# Designing a nanobody against DELTA-thalatoxin-Avl1a-like

Target, DELTA-thalatoxin-Avl1a-like from Colossoma macropomum (possibly a single domain): MPSDDDFTMHQRAMAAAAASTVLSSATLFGTSIEQISQSINTNRNVAIQFTNRSDGYILANPRTYTSSGECHCPPQPTIKNNSQEVCSFSKTTNALRGSVGILMYQILNNETEHVSQQANKLVILFSVPFDRNFHKNKFYLGIFEPNTNCNKALYKQIKKNKTTDPITRGKGTGSVITYSREGALVKGTMSAFGRSIIKIELWDE

Starting nanobody, numbered sequentially rather than by an antibody scheme: EVQLVESGGGLVQAGGSLRLSCVASGIDIDDDFLAWYRQPPGNERDWVATIEGDKTKYADSVKGRFTVSRDNAKNTLYLQMNSLEPEDTATYYCWDDLEDIWGQGTLVTVSS

Backbone model:
């Protein structure tokens, strides 16, 4: 990974993680995802907005894997019912590679599962490639088994279409994709620009 | 252990042809998104050609002169370069999207 500005990006990401509660408040009341997307100092980045519109589920215990680039604003530890949170990923400054990775959350049932051992996992693979003359933005959306690990192996399985759990591929065109499993319904869209926005909604089915 | 190795570069007169090879080891490139890039002396890498499955795309500067292909049995990506011009002088690199790895490059020099 090229790293000319990598240290500075890491320090900003870690500072953002340390102030995650404050960022969450700003996202809800003071700063739109469009404003957050514009504030990222690269031409290849992804801002992801989660809106939890479910009564029965919480998203928790996030994990990330970056194939290219880095986590810019880390995901919030939980996304409660009727709430909205934002995180972001960016290419490394001066790198020839774009922003590509996986974000994974556990889907906890409010009534019965406050402990993470048995929770299915929301999986989002995002791709804002460096060479957009050939590649369009893409994302993949699925709900995987509890034993799923967020790592390079999962990334390769998704890209080779060899996952054991089904996954839905969407293009960065704004078209909605949906995925449902065991009472949870997830909807997602992705924009077409290098400064990309993914919007994810979680619903009761 | 995962490697891409380019070969086939060299000195050629304008109007001539070369065929570049990129041999992959440690990975299977079948149906991967693969590309050729080139870096002219003193400049940044420029995209040349891409192959994904059966789909190919080319930079405008090489359309009609260059052909990218893949031999899955040999785990090899090719670039056939015809009607070479001095402006095609560069180090040529292959790239695999899945592993996000580059080869070390092969130098092509096109003389007047």
């Amino acid at each position: 990974m090229p790293s000319d500005d990598d240290f500075t990006m890491h320090q900003r990401a870690m500072a953002a993680a340390a102030a995650s509660t404050v960022l969450s408040s700003a996202t809800l009341f003071g700063t739109s995802i469009e404003q957050i997307s514009q504030s990222i100092n690269t031409n290849r980045n992804v801002a992801i907005q989660f809106t939890n519109r479910s009564d029965g589920y919480i998203l928790a215990n996030p994990r990330t894997y970056t194939s290219s680039g880095e986590c810019h604003c880390p995901p919030q530890p939980t996304i409660k019912n009727n709430s909205q949170e934002v995180c972001s990923f960016s290419k490394t400054t001066n790198a020839l590679r774009g922003s590509v990775g996986i974000l994974m959350y556990q889907i906890l049932n409010n009534e019965t599962e406050h402990v993470s051992q048995q929770a299915n996992k929301l999986v989002i693979l995002f791709s804002v490639p460096f060479d957009r003359n050939f590649h369009k933005n893409k994302f993949y959306l699925g709900i995987f088994e509890p034993n799923t690990n967020c790592n390079k192996a999962l990334y390769k399985q998704i890209k080779k279409n060899k996952t054991t759990d089904p996954i839905t591929r969407g293009k960065g065109t704004g078209s909605v994709i949906t995925y449902s499993r065991e009472g949870a319904l997830v909807k997602g869209t992705m924009s077409a620009f290098g400064r990309s926005i993914i919007k994810i909604e979680l619903w009761d089915e | 252990e995962v490697q891409l190795v380019e070969s086939g570069g060299g000195l050629v007169q304008a109007g001539g042809s070369l065929r570049l090879s990129c041999v992959a080891s440690g990975i299977d490139i079948d149906d991967d998104f693969l590309a050729w890039y080139r870096q002219p002396p003193g400049n940044e890498r420029d995209w040349v050609a891409t192959i994904e499955g059966d789909k190919t795309k080319y930079a405008d500067s090489v359309k009609g002169r260059f052909t990218v292909s893949r031999d899955n049995a040999k785990n090899t990506l090719y670039l056939q370069m015809n009607s070479l011009e001095p402006e095609d002088t560069a180090t040529y690199y292959c790239w695999d999207d899945l592993e996000d790895i580059w080869g070390q490059g092969t130098l092509v020099t096109v003389s007047s």

Every structure and binding effect described here was predicted by computation, not measured.

## CDR1 and CDR3 beside the target's lysines

The first candidate carried D32S, and the predicted verdict was weaker binding. Asp32 in CDR1 had formed a salt bridge with the target's Lys160, which a short, neutral serine cannot reproduce. The variant could not be placed reliably on the target, suggesting that the charge mattered.

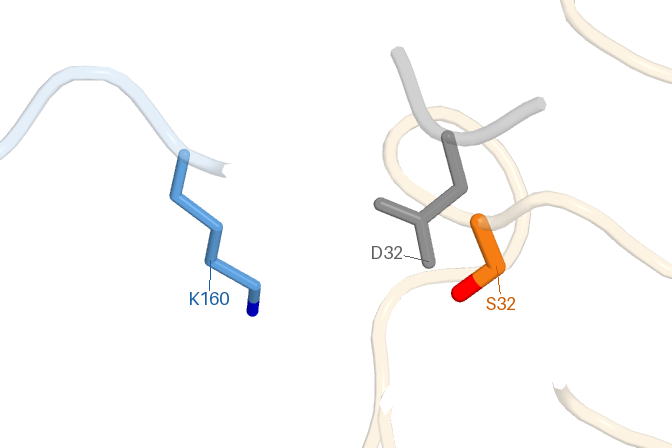
D32S beside the target's Lys160, with the old side chain gray, the new one orange and target residues blue. Each close-up shows one of several predicted models, with close polar atoms joined by dashes; the text goes by what most predictions agree on, which may be fewer bonds.

With F33L and E99D together, the modelled interaction lost strength against the running best. Phe33 in CDR1 had rested against the target's Phe134 and His135, while Glu99 in CDR3 paired with its Lys152 and Lys156. Both replacements were smaller and may have fallen short, but no dependable pose emerged, and neither edit could be blamed individually.

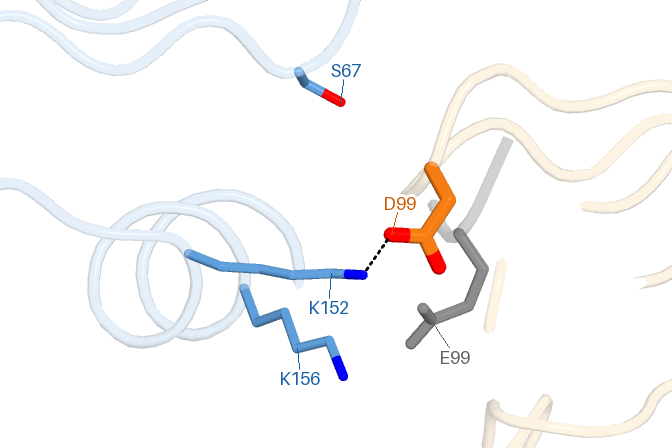
E99D with the target's Ser67, Lys152 and Lys156.

Against the running best, L98R likely lost on binding. Leu98 in CDR3 had lain against the target's Lys156, Lys159 and Lys160. The new pose was uncertain, but a long, positive arginine would plausibly be repelled among these lysines.

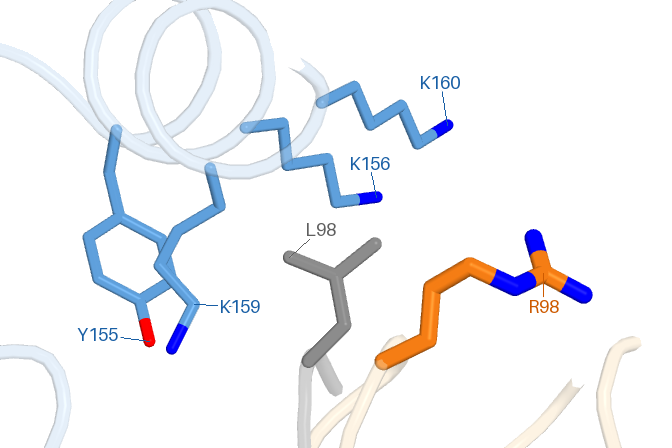
L98R with the target's Tyr155, Lys156, Lys159 and Lys160.

As for L98F, the binder was predicted to end up binding worse, again without a trustworthy pose. Phenylalanine kept leucine's nonpolar character, so its bulk or rigid shape may have been the difficulty. The starting design remained the running best.

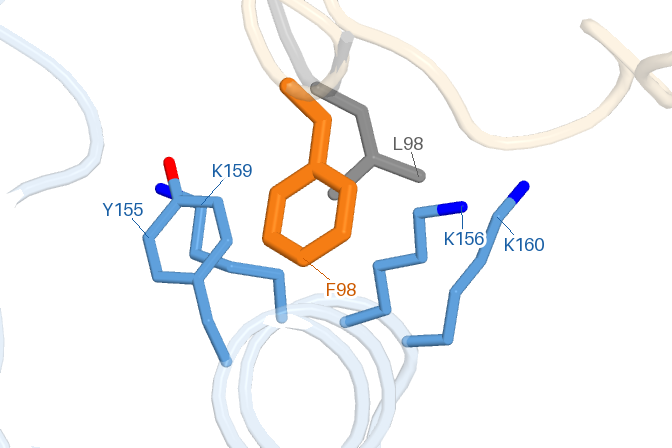
L98F laid onto the earlier pose, near the target's Tyr155, Lys156, Lys159 and Lys160.

## CDR3 around the target's Arg97 and Tyr155

For D100Q, the computed verdict was greatly improved binding. Asp100 in CDR3 had touched the target's Arg97 and formed a salt bridge with it. Gln100 instead made a backbone hydrogen bond to Arg97 and settled against the target's Ser68 and Val100. The binder's Leu98 gained a backbone hydrogen bond to the target's Tyr155, and framework Trp102 engaged the target's Leu96 and Phe130.

A longer, neutral side chain apparently let CDR3 seat better, outweighing the lost salt bridge and lost contacts from the binder's Asp30 and Trp47. This candidate became the running best.

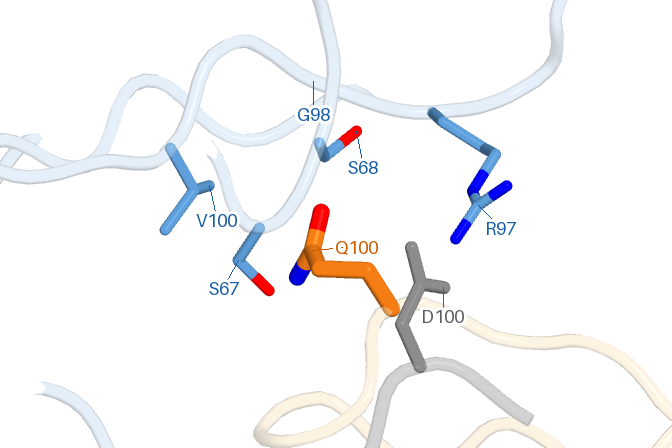
D100Q among the target's Ser67, Ser68, Arg97, Gly98 and Val100.

Tried on this new background, L98R made an interaction predicted to be far weaker than the running best's. Leu98 had been nestled against the target's Tyr155, Lys156 and Lys159. With arginine the binding arrangement was again unresolved, consistent with a poor site for a large, positive residue.

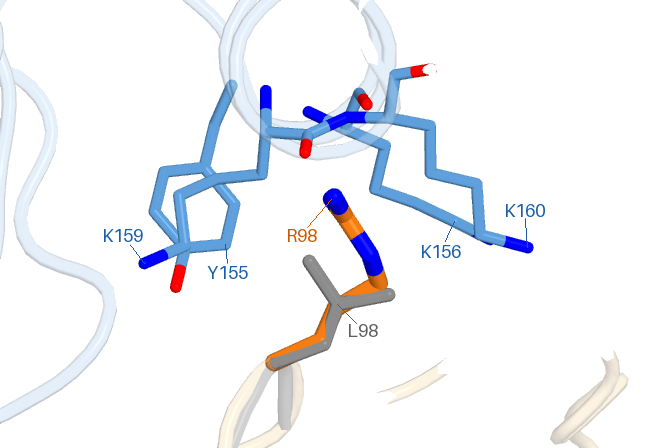
L98R overlaid on the earlier pose, beside the target's Tyr155, Lys156, Lys159 and Lys160.

Against the running best, D97N likely lost heavily on binding. Asp97 in CDR3 had formed a salt bridge with the target's Lys159, whereas Asn97 only grazed Tyr155 and Lys159. Asparagine is nearly the same size as aspartate, so the missing charge was the probable cause.

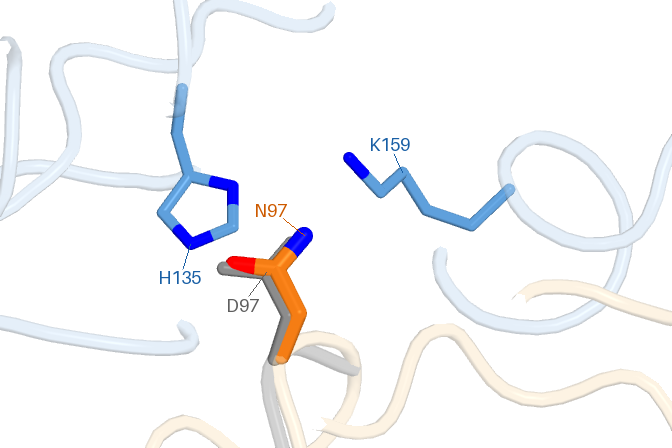
D97N with the target's His135 and Lys159.

## The target's Phe134 loop and its surroundings

As for F33E with L98T, the binder ended up binding better in the prediction. Glu33 exchanged phenylalanine's contacts with the target's Phe134 and His135 for a hydrogen bond to His135 and a salt bridge with Lys138. Thr98 kept the backbone hydrogen bond to the target's Tyr155 and still touched Lys159.

In CDR1, Asp30 regained its backbone hydrogen bond to the target's Lys160, and Asp31 met Lys160 and paired with Lys162. Better charge matching may have helped, though the two edits' contributions could not be separated. Both were carried forward.

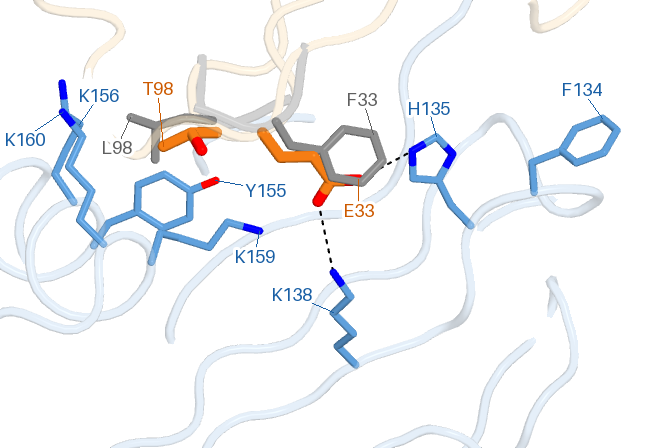
F33E and L98T with the target's Phe134, His135, Lys138, Tyr155 and Lys159.

The next candidate combined T50P and W95D, and the predicted verdict was improved binding. Thr50 in CDR2 had by then only brushed the target's His135, while Pro50 sat against Phe134, a suitable partner for its nonpolar ring. In CDR3, Trp95 had leaned on the target's Arg97 and Phe130, and Asp95 formed a salt bridge with Arg97 instead.

The target's Lys159 switched partners, from the binder's Asp97 to its Glu33. Framework Asp46 gained a hydrogen bond to the target's Asn133, though it also approached the like-charged Asp131, and framework Tyr37 lost touch with the target's Phe130. The gain belonged to the pair of edits, and both entered the running best.

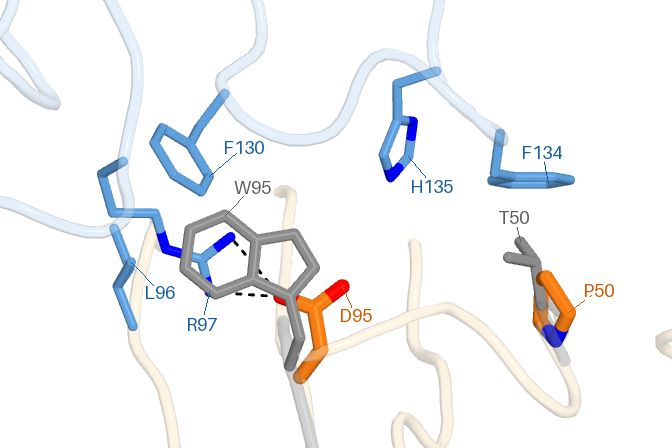
T50P and W95D with the target's Leu96, Arg97, Phe130, Phe134 and His135.

## Contacts across the three CDRs

With D32H and D96W, the modelled interaction lost much of the running best's strength. His32 removed the negative charge that had paired with the target's Lys160, and bulky Trp96 replaced a CDR3 aspartate that had scarcely reached the target's Arg97. Either could have been disruptive, and no reliable pose distinguished them.

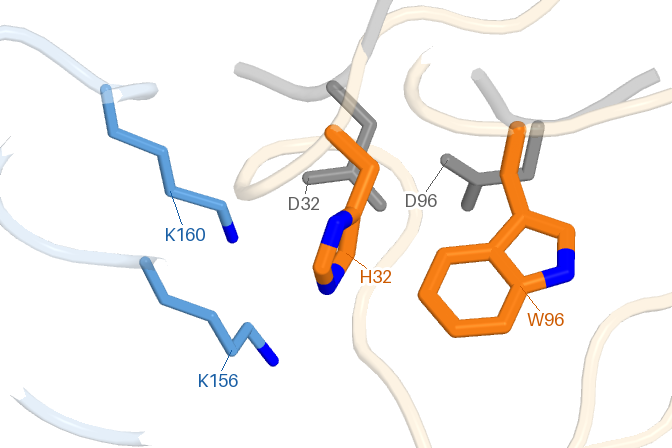
D32H and D96W laid onto the earlier pose, near the target's Lys156 and Lys160.

Against the running best, T98L likely lost on binding by a wide margin, and its placement was uncertain. Thr98 had contributed a backbone hydrogen bond to the target's Tyr155, but leucine had made that same bond earlier, so the contacts did not explain the loss. Perhaps the intervening edits had left less room here.

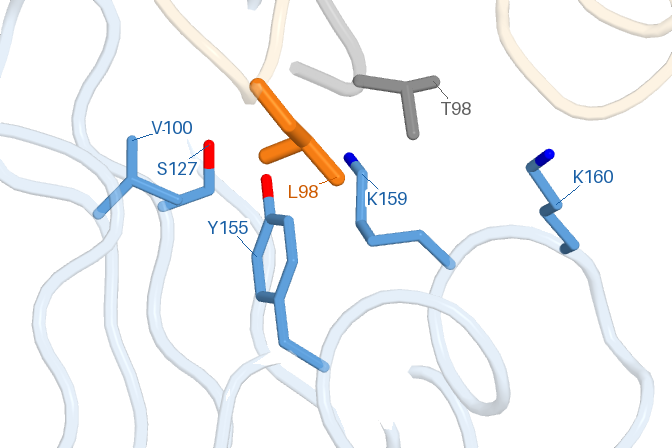
T98L overlaid on the earlier pose, with the target's Val100, Tyr155, Lys159 and Lys160.

As for P50T with Q100D, the binder was expected to bind far worse, and no convincing pose was found. These reversions removed the proline beside the target's Phe134 and the glutamine that touched its Ser67, Ser68, Arg97 and Val100, hydrogen bonding to Ser68 and Arg97. The result agreed with the earlier preference for Gln100 without isolating it.

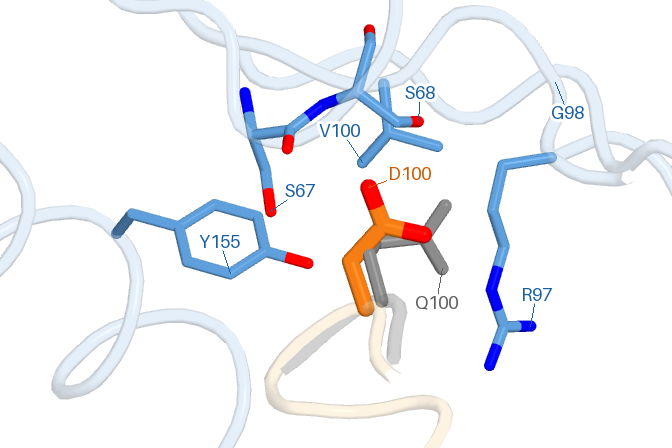
Q100D laid onto the earlier pose, among the target's Ser67, Ser68, Arg97 and Val100.

For D30Q with E99D, the computed verdict was much weaker binding, with the pose left in doubt. Asp30 had made a backbone hydrogen bond to the target's Lys160, and Glu99 had bridged its Lys152 and Lys156. The shorter Asp99 might not span both lysines, although E99D was never tested alone.

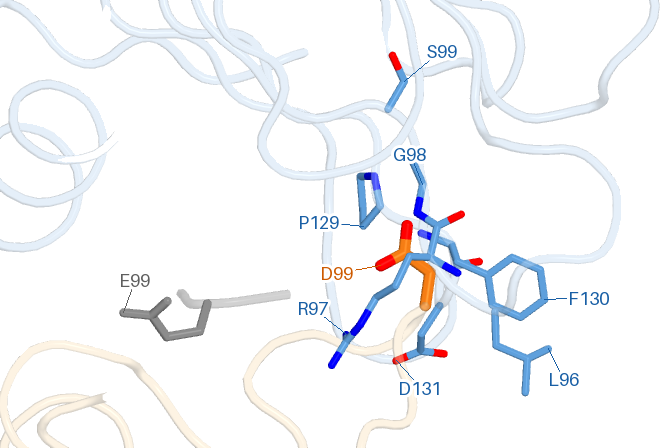
E99D overlaid on the earlier pose, with the target's Leu96, Arg97, Phe130 and Asp131.

The variant carrying D31R and P50N made an interaction predicted to fall far below the running best's. Arg31 still touched the target's Lys160, but put a positive charge beside Lys162, where Asp31 had formed a salt bridge. Asn50 kept contact with the target's Phe134. The binder's Glu33 shifted from Lys159 to His135, and its Asp46 lost the bond to Asn133. Charge reversal was a plausible cause, though P50N may have contributed.

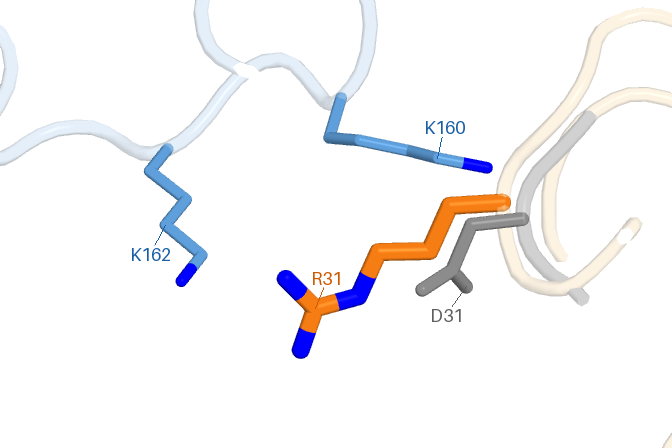
D31R beside the target's Lys160 and Lys162.

Against the running best, D95Q with Q100T likely lost badly on binding. Neutral Gln95 could not keep the salt bridge with the target's Arg97, and the shorter Thr100 might not reach glutamine's partners around the target's Ser68. The pose was too uncertain to apportion the loss.

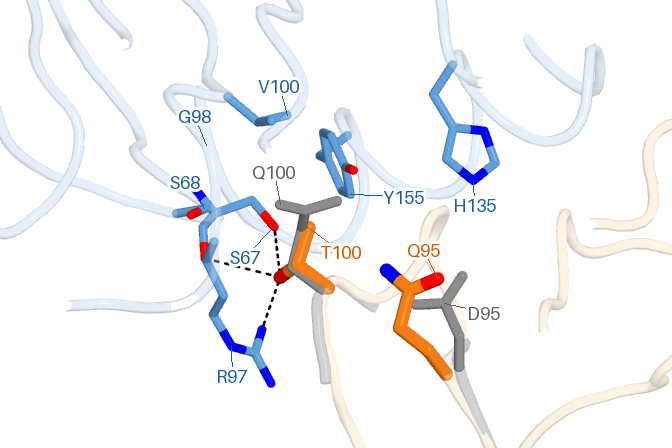
D95Q and Q100T with the target's Ser67, Ser68, Arg97, Val100 and His135.

## The whole interface

The best design overall carried F33E, T50P, W95D, L98T and D100Q. It had a confidently modelled interface and was predicted to bind far better than the start.

Final sequence: EVQLVESGGGLVQAGGSLRLSCVASGIDIDDDELAWYRQPPGNERDWVAPIEGDKTKYADSVKGRFTVSRDNAKNTLYLQMNSLEPEDTATYYCDDDTEQIWGQGTLVTVSS

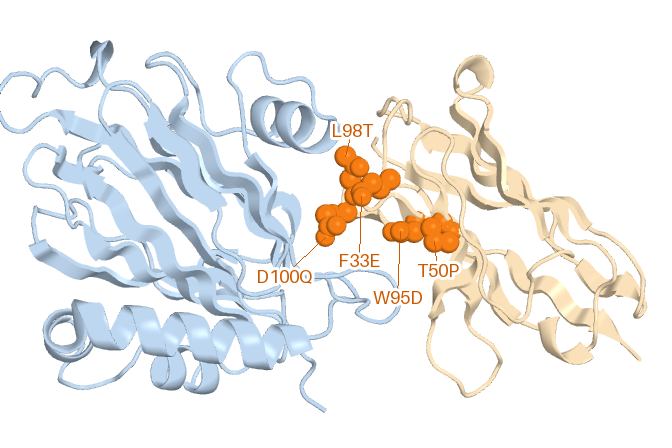
The final complex, with the target pale blue, the binder pale orange and side chains changed from the start as orange spheres.

The predictions favored acidic binder side chains facing the target's positive residues: Asp31 at Lys162, Asp32 at Lys160, Glu33 at Lys138 and Lys159, Glu99 at Lys152 and Lys156, and Asp95 and Asp97 at Arg97. Binder position 100 was the exception, where neutral glutamine did much better than aspartate, fitting against the target's Ser67, Ser68 and Val100.

They also favored compact threonine at binder position 98, with a backbone hydrogen bond to the target's Tyr155. The binder's Pro50, Trp47 and Lys57 covered the target's Phe134, while framework Tyr37 and Trp102 held the target's Asp131 and Leu96, respectively.

The predictions argued against positive charge near the lysines, bulky residues at binder position 98, and neutralizing Asp32 or Asp97. Shortening Glu99 or replacing Asp95 or Pro50 also looked risky, though that evidence came only from paired edits.